Biochemist: The target is Rpo8, a subunit of the DNA-directed RNA polymerase of Acidianus: MQSNTTEFKEDGIVNSIEAGALRDLYIVKINTDNINISLDVTRQINIFNKDEKVTIIISRTRPNFTDNDFCGQGYIVTEKKSDHGYVTIISLYGLIVRIESQQSFINKYGFNIMDHVYFCAIKS

The starting binder is this nanobody, numbered sequentially along its chain: QVQLVESGGGLVQAGGSLRLSCAASGRIGDLNMMGWFRQAPGKEREFVAAITWSSGTTYYADSVKGRFTISRDNAKNTVYLQMNSLKPEDTAVYYCAAFLLSKIGGIDKLSEYWGQGTQVTVSS

Modelled complex:
Amino acid sequence: MQSNTTEFKEDGIVNSIEAGALRDLYIVKINTDNINISLDVTRQINIFNKDEKVTIIISRTRPNFTDNDFCGQGYIVTEKKSDHGYVTIISLYGLIVRIESQQSFINKYGFNIMDHVYFCAIKS
Amino acid sequence: QVQLVESGGGLVQAGGSLRLSCAASGRIGDLNMMGWFRQAPGKEREFVAAITWSSGTTYYADSVKGRFTISRDNAKNTVYLQMNSLKPEDTAVYYCAAFLLSKIGGIDKLSEYWGQGTQVTVSS
Repeated sequence: MQSNTTEFKEDGIVNSIEAGALRDLYIVKINTDNINISLDVTRQINIFNKDEKVTIIISRTRPNFTDNDFCGQGYIVTEKKSDHGYVTIISLYGLIVRIESQQSFINKYGFNIMDHVYFCAIKS
Repeated sequence: QVQLVESGGGLVQAGGSLRLSCAASGRIGDLNMMGWFRQAPGKEREFVAAITWSSGTTYYADSVKGRFTISRDNAKNTVYLQMNSLKPEDTAVYYCAAFLLSKIGGIDKLSEYWGQGTQVTVSS
């Protein structure tokens, strides 16, 4: 039962929305208790507002979501140790989710490199 | 900036073998991982196999473990996919992918490059 479902699920807050390195690309920064997230979005798909509460779900199985939510799918490409913890990179087929955490994200939550995952930010 | 040149696709009978190649050229100094994905008609693109560039660690989708082998030639910046014991369900367009990981202003940036795809058709 638990071994068939690997899931990260925590409430978070949109801390900032910043211009990205490319035209029409923005970086949405979201903080939860255990991780800090940087999410690439385009202007067309950006549904986030500063100080907005969201529930972050990262899962091998498709979560329930509505048209008001952000959901993408892709792969955990790499995780690397840094001076301040770990950085895990998820590719949503060209858009990046960058996860900063104190402990290895993949080990703590039972993921593997090249797992197919959904990344969702559910609005409340 | 990065070009991926695929070869080796074709028609083969079930139980047969094919070897795919993908050579990377251009600005590849930050190459982190190369691999193969596939897409059958009416289905989503799915992961097949990947190899980390520096360490040579390999990853496989469950559906191909024991039948497919990924390898690399770092001197030629080339990855290979040896596909043995082919089944009709392996029929798909196979895409080479390259993932480059760099830092810009202290922030991790992942760049993805994709080949044009090569058709693999397995008949019974």

Structural biologist: All structures and effects on binding here are computed from models of the complex, not measured.

Biochemist: Does E112L, in CDR3, give better affinity than the starting design has?

Structural biologist: No, predicted affinity is far poorer. The binder's Glu112 hydrogen-bonds to the target's Ser91 and the backbone of Gly94, and rests against Tyr93. A leucine side chain cannot make those bonds, which may be why the mutant has no reliable placement on the target.

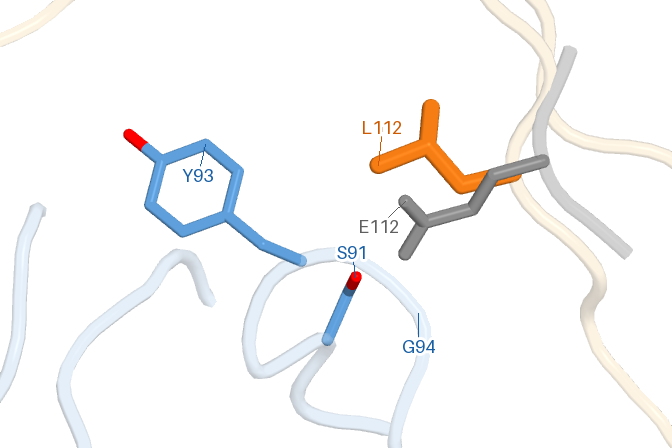
E112L is overlaid on the earlier pose near target Ser91, Tyr93 and Gly94, with the old side chain gray, the new one orange and target residues blue. The close-ups each come from a single predicted structure, whose polar contacts are dashed; the text follows the consensus of the predictions, so the two can differ.

Biochemist: Tell me if A50W, in CDR2, compromises binding.

Structural biologist: Yes, predicted binding suffers. Alanine only grazes the target's Met114, while tryptophan presses against it, and the binder's Ile107 reaches target Ala21. But the binder's Met33 loses Met114, and its Asp108 loses a salt bridge to target Lys80. The bulky ring seems to displace existing contacts.

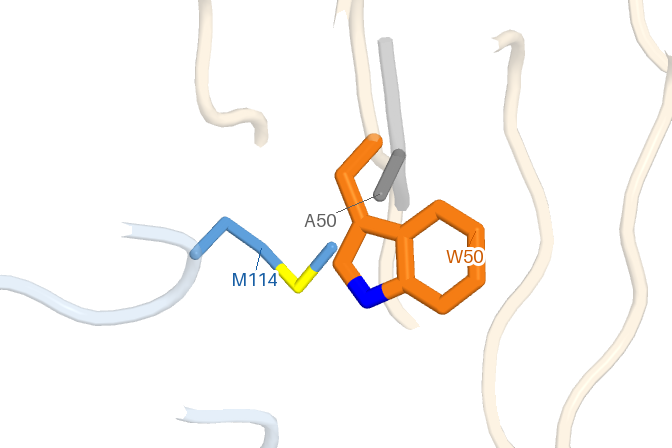
A50W is shown beside target Met114.

Biochemist: How does a mutant with D108V and L110Y, both in CDR3, bind?

Structural biologist: Much more weakly, by prediction, with no dependable pose. The binder's Asp108 normally forms salt bridges with target Lys80 and Arg98, while its Leu110 nestles among Val77, Ile89, Ser91 and Ile96 on the target's strands. Lost charge or an oversized ring could each be responsible.

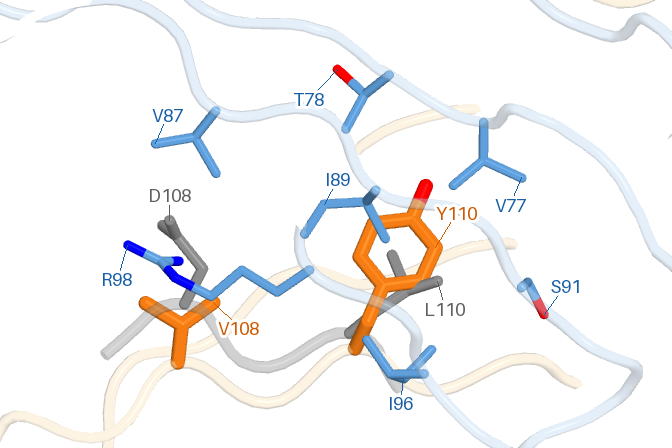
D108V and L110Y are shown with target Val77, Thr78, Val87, Ile89, Ser91, Ile96 and Arg98.

Biochemist: Is L110G alone bad news for binding?

Structural biologist: Very bad news in the prediction, which finds no convincing complex. Glycine offers no side chain to that largely hydrophobic patch and makes the loop more flexible. I infer that the binder's Leu110 is an anchor.

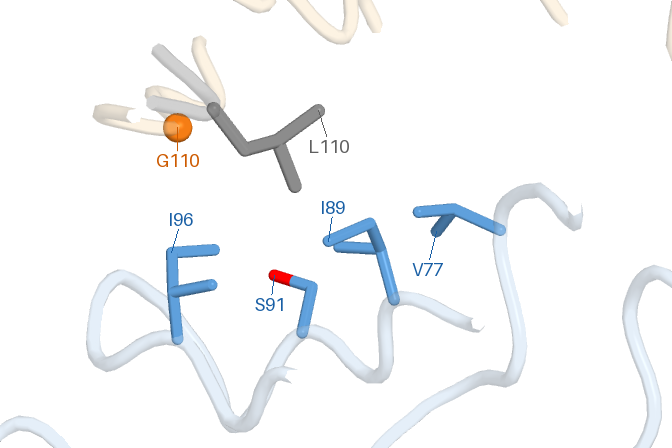
L110G is shown with target Val77, Ile89, Ser91 and Ile96.

Biochemist: Were the binder to carry Y59M in CDR2 along with D108Q, how would it fare?

Structural biologist: Likely far worse, and its position becomes uncertain. The binder's Tyr59 lies against target Ile113 and Met114. Methionine replaces that flat ring with a flexible chain, while glutamine removes the charge facing target Lys80 and Arg98. I cannot separate their effects.

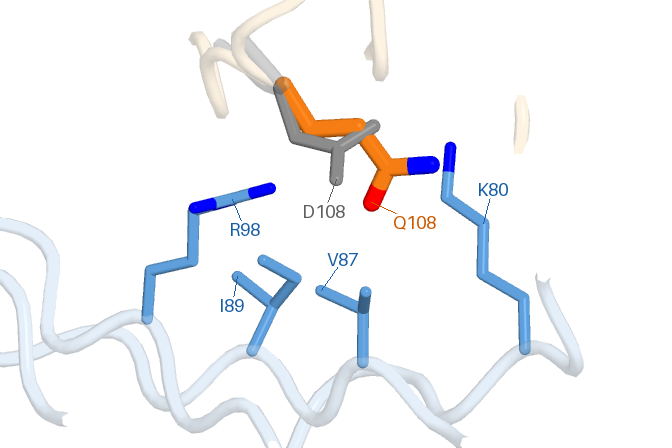
D108Q is overlaid on the earlier pose near target Lys80, Val87, Ile89 and Arg98.

Biochemist: Does E112D improve affinity?

Structural biologist: No, computed affinity is poorer. Aspartate keeps the charge and the contacts with target Tyr93 and Gly94, but loses the hydrogen bond to Ser91, probably because it is one carbon shorter. The binder's Phe47 also loses its backbone hydrogen bond to target Tyr75, although its Phe99 gains contact with Met114. Reach appears to matter here.

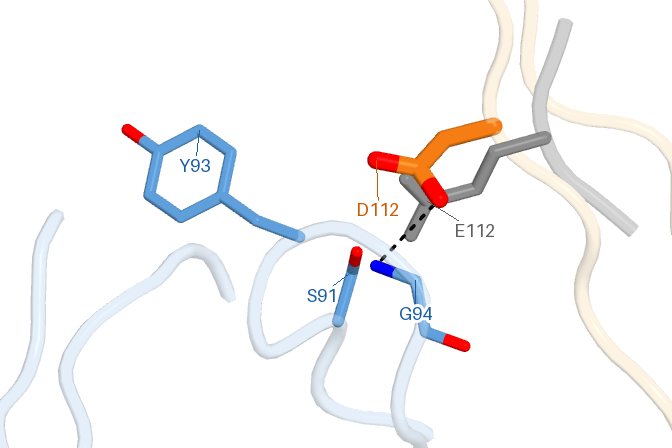
E112D is shown with target Ser91, Tyr93 and Gly94.

Biochemist: Do Y59M and L110M together compromise binding?

Structural biologist: Yes, severely in the model, which cannot place the mutant with confidence. Both positions stay hydrophobic, but methionine may match neither the ring against target Ile113 and Met114 nor the branched leucine against Val77, Ile89 and Ile96. Either mutation could be the cause.

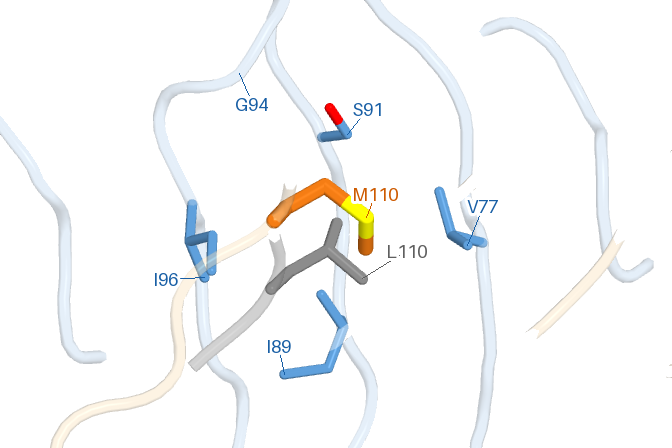
L110M is shown with target Val77, Ile89, Ser91, Gly94 and Ile96.

Biochemist: Describe how the CDR3 mutant K109T binds.

Structural biologist: It is predicted to bind more tightly, and it becomes the working design. Lysine only brushes target Ile96, and threonine only brushes Arg98. Next door, the binder's Asp108 trades its salt bridge with Arg98 for a backbone hydrogen bond to it. Removing a positive charge near that arginine, or resettling the loop, may help; the residue's own contacts explain little.

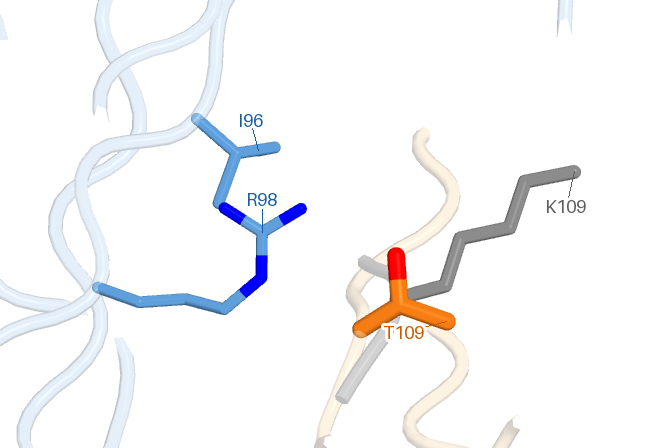
K109T is shown with target Ile96 and Arg98.

Biochemist: Is adding L110V and E112H bad news?

Structural biologist: Yes, predicted binding falls sharply, and no trustworthy pose emerges. Valine has less reach than leucine toward target Val77, Ile89 and Ile96, and histidine may not reproduce glutamate's hydrogen bonds to Ser91 and Gly94. Both positions are already sensitive individually.

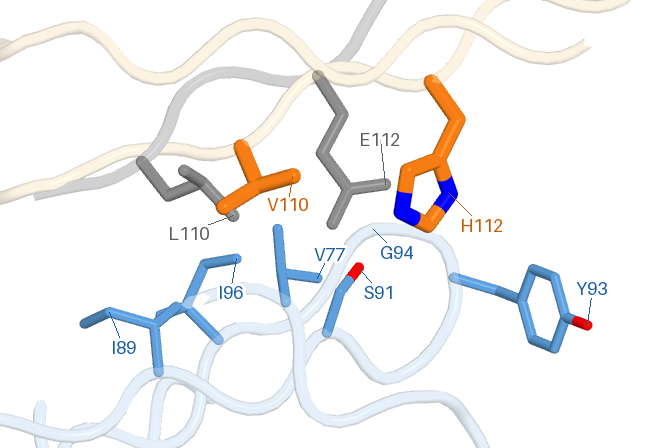
L110V and E112H are shown with target Val77, Ile89, Ser91, Tyr93, Gly94 and Ile96.

Biochemist: How would the working design fare with Y59W?

Structural biologist: Likely about the same, so tyrosine stays. Either ring leans on target Ile113, although with tryptophan the binder's Met33 loses contact with Met114. The position seems to accept a larger aromatic without profiting from it.

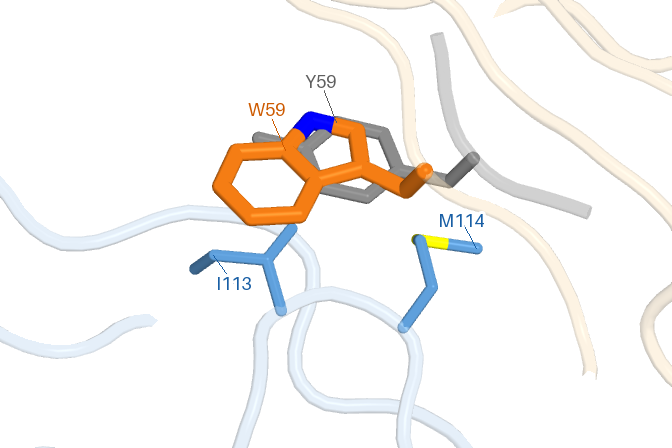
Y59W is shown with target Ile113 and Met114.

Biochemist: Does D108S give better affinity than the working design has?

Structural biologist: No, modelled affinity drops. Serine keeps the backbone hydrogen bond to target Arg98 but gives up the salt bridge to Lys80. Such a small side chain apparently offers nothing in exchange.

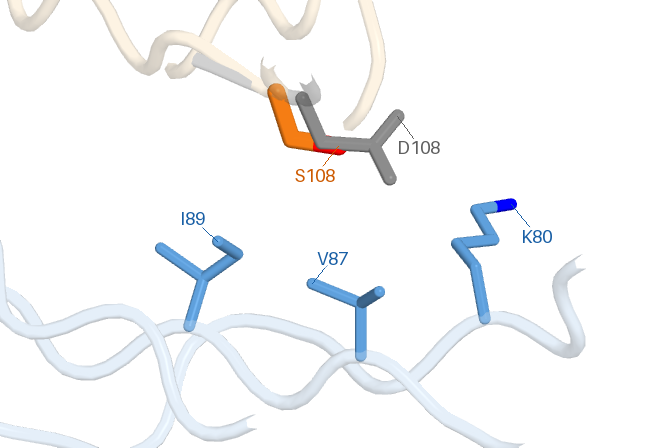
D108S is shown with target Lys80, Val87 and Ile89.

Biochemist: Tell me if F99Q, in CDR3, compromises binding.

Structural biologist: It does, according to the prediction. Phenylalanine covers target Val77, whereas glutamine touches and hydrogen-bonds to Tyr75. The binder's Glu112 also bonds to Tyr75, but its Phe47 loses that residue altogether, and contact with target Ile89 passes from the binder's Leu110 to its Asp108. The new polar bonds seem not to repay the disturbed hydrophobic packing.

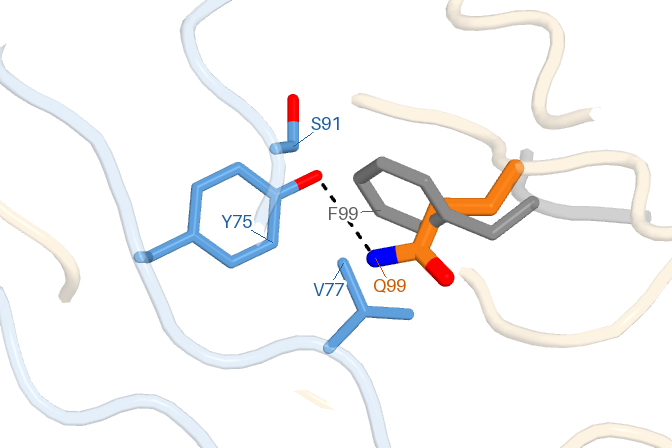
F99Q is shown with target Tyr75, Val77 and Ser91.

Biochemist: How does a mutant with S54E in CDR2 and D108F bind?

Structural biologist: More tightly, the model predicts, and both mutations join the working design. The binder's Phe108 gives up the salt bridge but lies against target Lys80, Val87 and Ile89, keeping the backbone bond to Arg98. Lysine's long hydrocarbon stem can form a greasy surface with such neighbours, which suits a ring. Binder position 54 has no consistent contact before or after. That points toward phenylalanine, but neither mutation is tested alone.

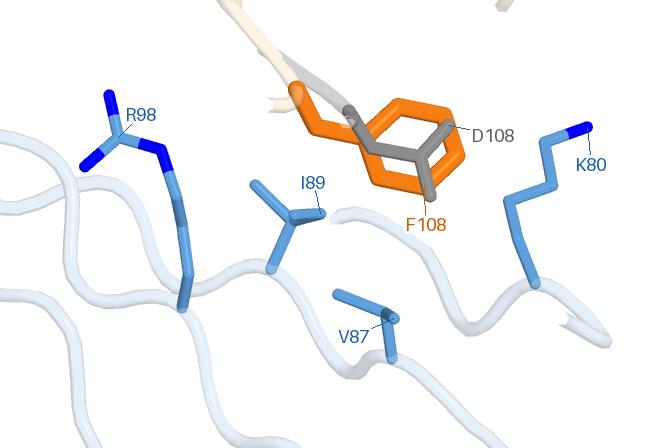
D108F is shown with target Lys80, Val87, Ile89 and Arg98.

Biochemist: Are L101V and L110W, both in CDR3, bad news?

Structural biologist: Yes, the predicted loss is large. The binder's Leu101 rests on target Lys80, which valine scarcely reaches. Tryptophan keeps leucine's partners on the target and adds Thr78, but the whole binder shifts. Its Met33, Phe99 and Ile107 lose target Met114, Val77 and Arg98, respectively. The ring may be levering the surfaces apart, though valine could contribute.

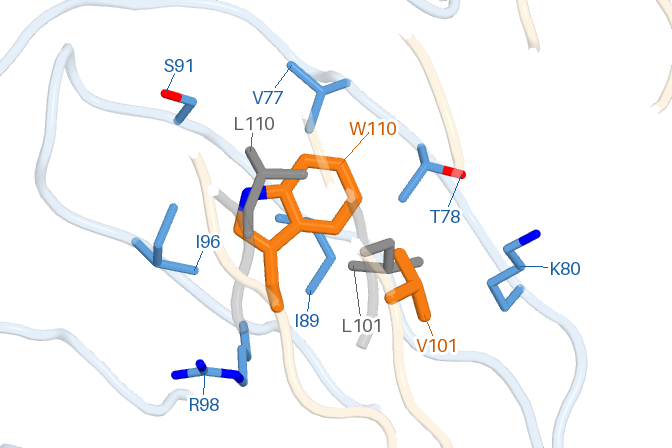
L101V and L110W are shown with target Val77, Thr78, Lys80, Ile89, Ser91, Ile96 and Arg98.

Biochemist: Were it to carry L101M and L110R, how would it fare?

Structural biologist: Likely far worse, with no credible docking. Arginine would bring a charge into the hydrophobic patch of target Val77, Ile89 and Ile96, which is usually costly. Methionine also alters the side chain resting on target Lys80, so the blame may be shared.

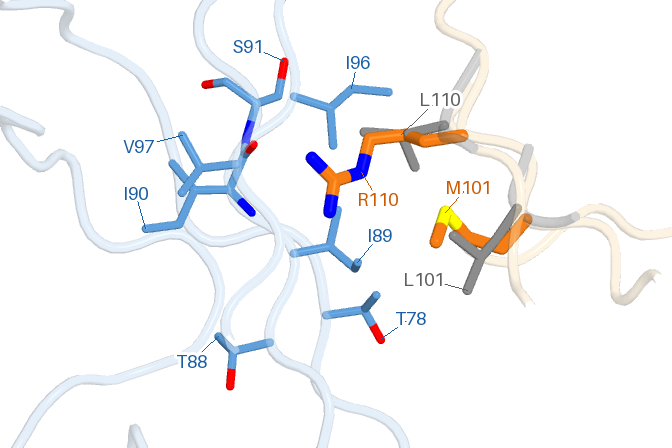
L110R and L101M are overlaid on the earlier pose near target Thr78, Thr88, Ile89, Ile90, Ser91, Ile96 and Val97.

Biochemist: Do L101A and E112T raise affinity?

Structural biologist: No, expected affinity is far lower, and the pose is unresolved. Both shorten a contacting side chain. Alanine probably falls short of target Lys80, and threonine of Ser91 and Tyr93, but their separate costs are unknown.

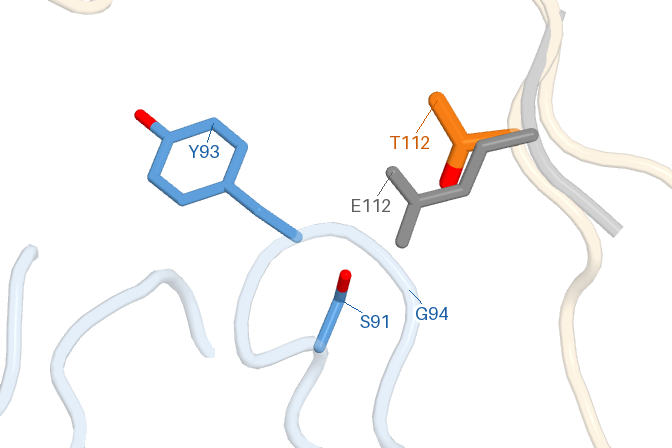
E112T is overlaid on the earlier pose near target Ser91, Tyr93 and Gly94.

Biochemist: Do I104F and F108L, in CDR3, compromise binding?

Structural biologist: Yes, heavily in the prediction. The binder's Ile104 touches target Ala21, while phenylalanine there finds no lasting partner. Leu108 keeps target Lys80, Val87 and the backbone bond to Arg98, but misses Ile89. The binder's Leu101 picks up target Thr78, evidently without compensating. Either lost contact could matter.

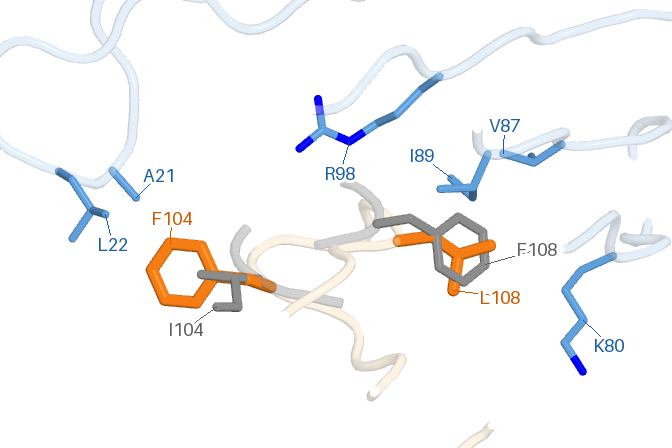
I104F and F108L are shown with target Ala21, Leu22, Lys80, Val87, Ile89 and Arg98.

Biochemist: Describe how a mutant with N32H in CDR1 and K103E in CDR3 binds.

Structural biologist: It is predicted to bind more tightly, so both are kept. Asparagine merely skims target Val77, Thr78 and Lys80, whereas histidine sits against Thr78 and hydrogen-bonds to it. Binder position 103 has no persistent contact either way. Its lysine lies near target Lys80 in the starting design, so reversing the charge might help at a distance. The credit cannot be divided.

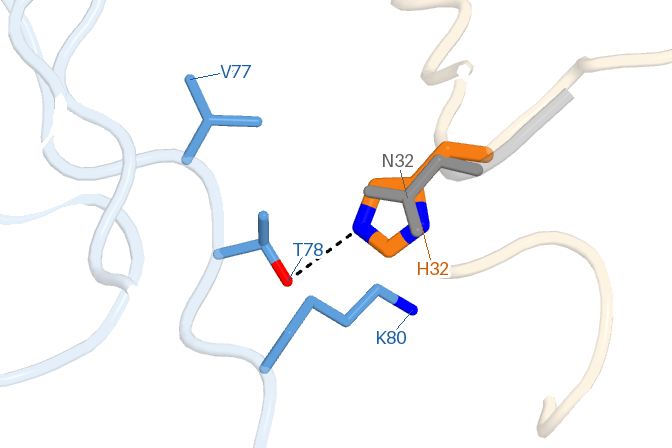
N32H is shown with target Val77, Thr78 and Lys80.

Biochemist: Which design is best overall?

Structural biologist: That last mutant, carrying N32H, S54E, K103E, D108F and K109T. Its interface is confidently modelled, and its predicted binding is far better than the starting design's.

Its sequence is: QVQLVESGGGLVQAGGSLRLSCAASGRIGDLHMMGWFRQAPGKEREFVAAITWESGTTYYADSVKGRFTISRDNAKNTVYLQMNSLKPEDTAVYYCAAFLLSEIGGIFTLSEYWGQGTQVTVSS

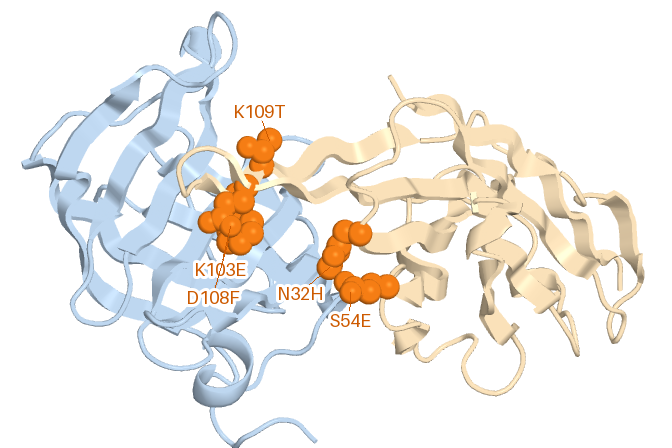
The final complex shows the target in pale blue, the binder in pale orange and side chains that differ from the start as orange spheres.

Biochemist: What does this target want from a binder?

Structural biologist: The predictions favor close hydrophobic coverage of its strands, supported by well-placed hydrogen bonds. CDR3 carries much of this. Keep the binder's Leu110 against target Val77, Ile89 and Ile96: every mutant replacing it fares far worse, although only glycine is tested alone. Keep Glu112, which has the length and polarity to reach target Ser91 and the Tyr93–Gly94 loop. The binder's Phe99 and Leu101 suit target Val77 and Lys80.

Outside CDR3, the binder's Met33 and framework Phe37 and Phe47 gather around target Met114, with both rings also meeting Tyr75. Framework Trp114 rests on target Tyr93, and either tyrosine or tryptophan serves at binder position 59, beside target Ile113.

The modelled gains favor threonine over lysine at binder position 109. With the caveat that each comes with a second mutation, they also favor phenylalanine at 108, spanning target Lys80, Val87 and Ile89, and histidine at 32, bonding to target Thr78.

They argue against tryptophan at binder position 50, glutamine at 99, a shorter or nonpolar residue at 112, and removing the charge at 108 without supplying packing instead. A new contact is not enough if it dislodges the ones already there.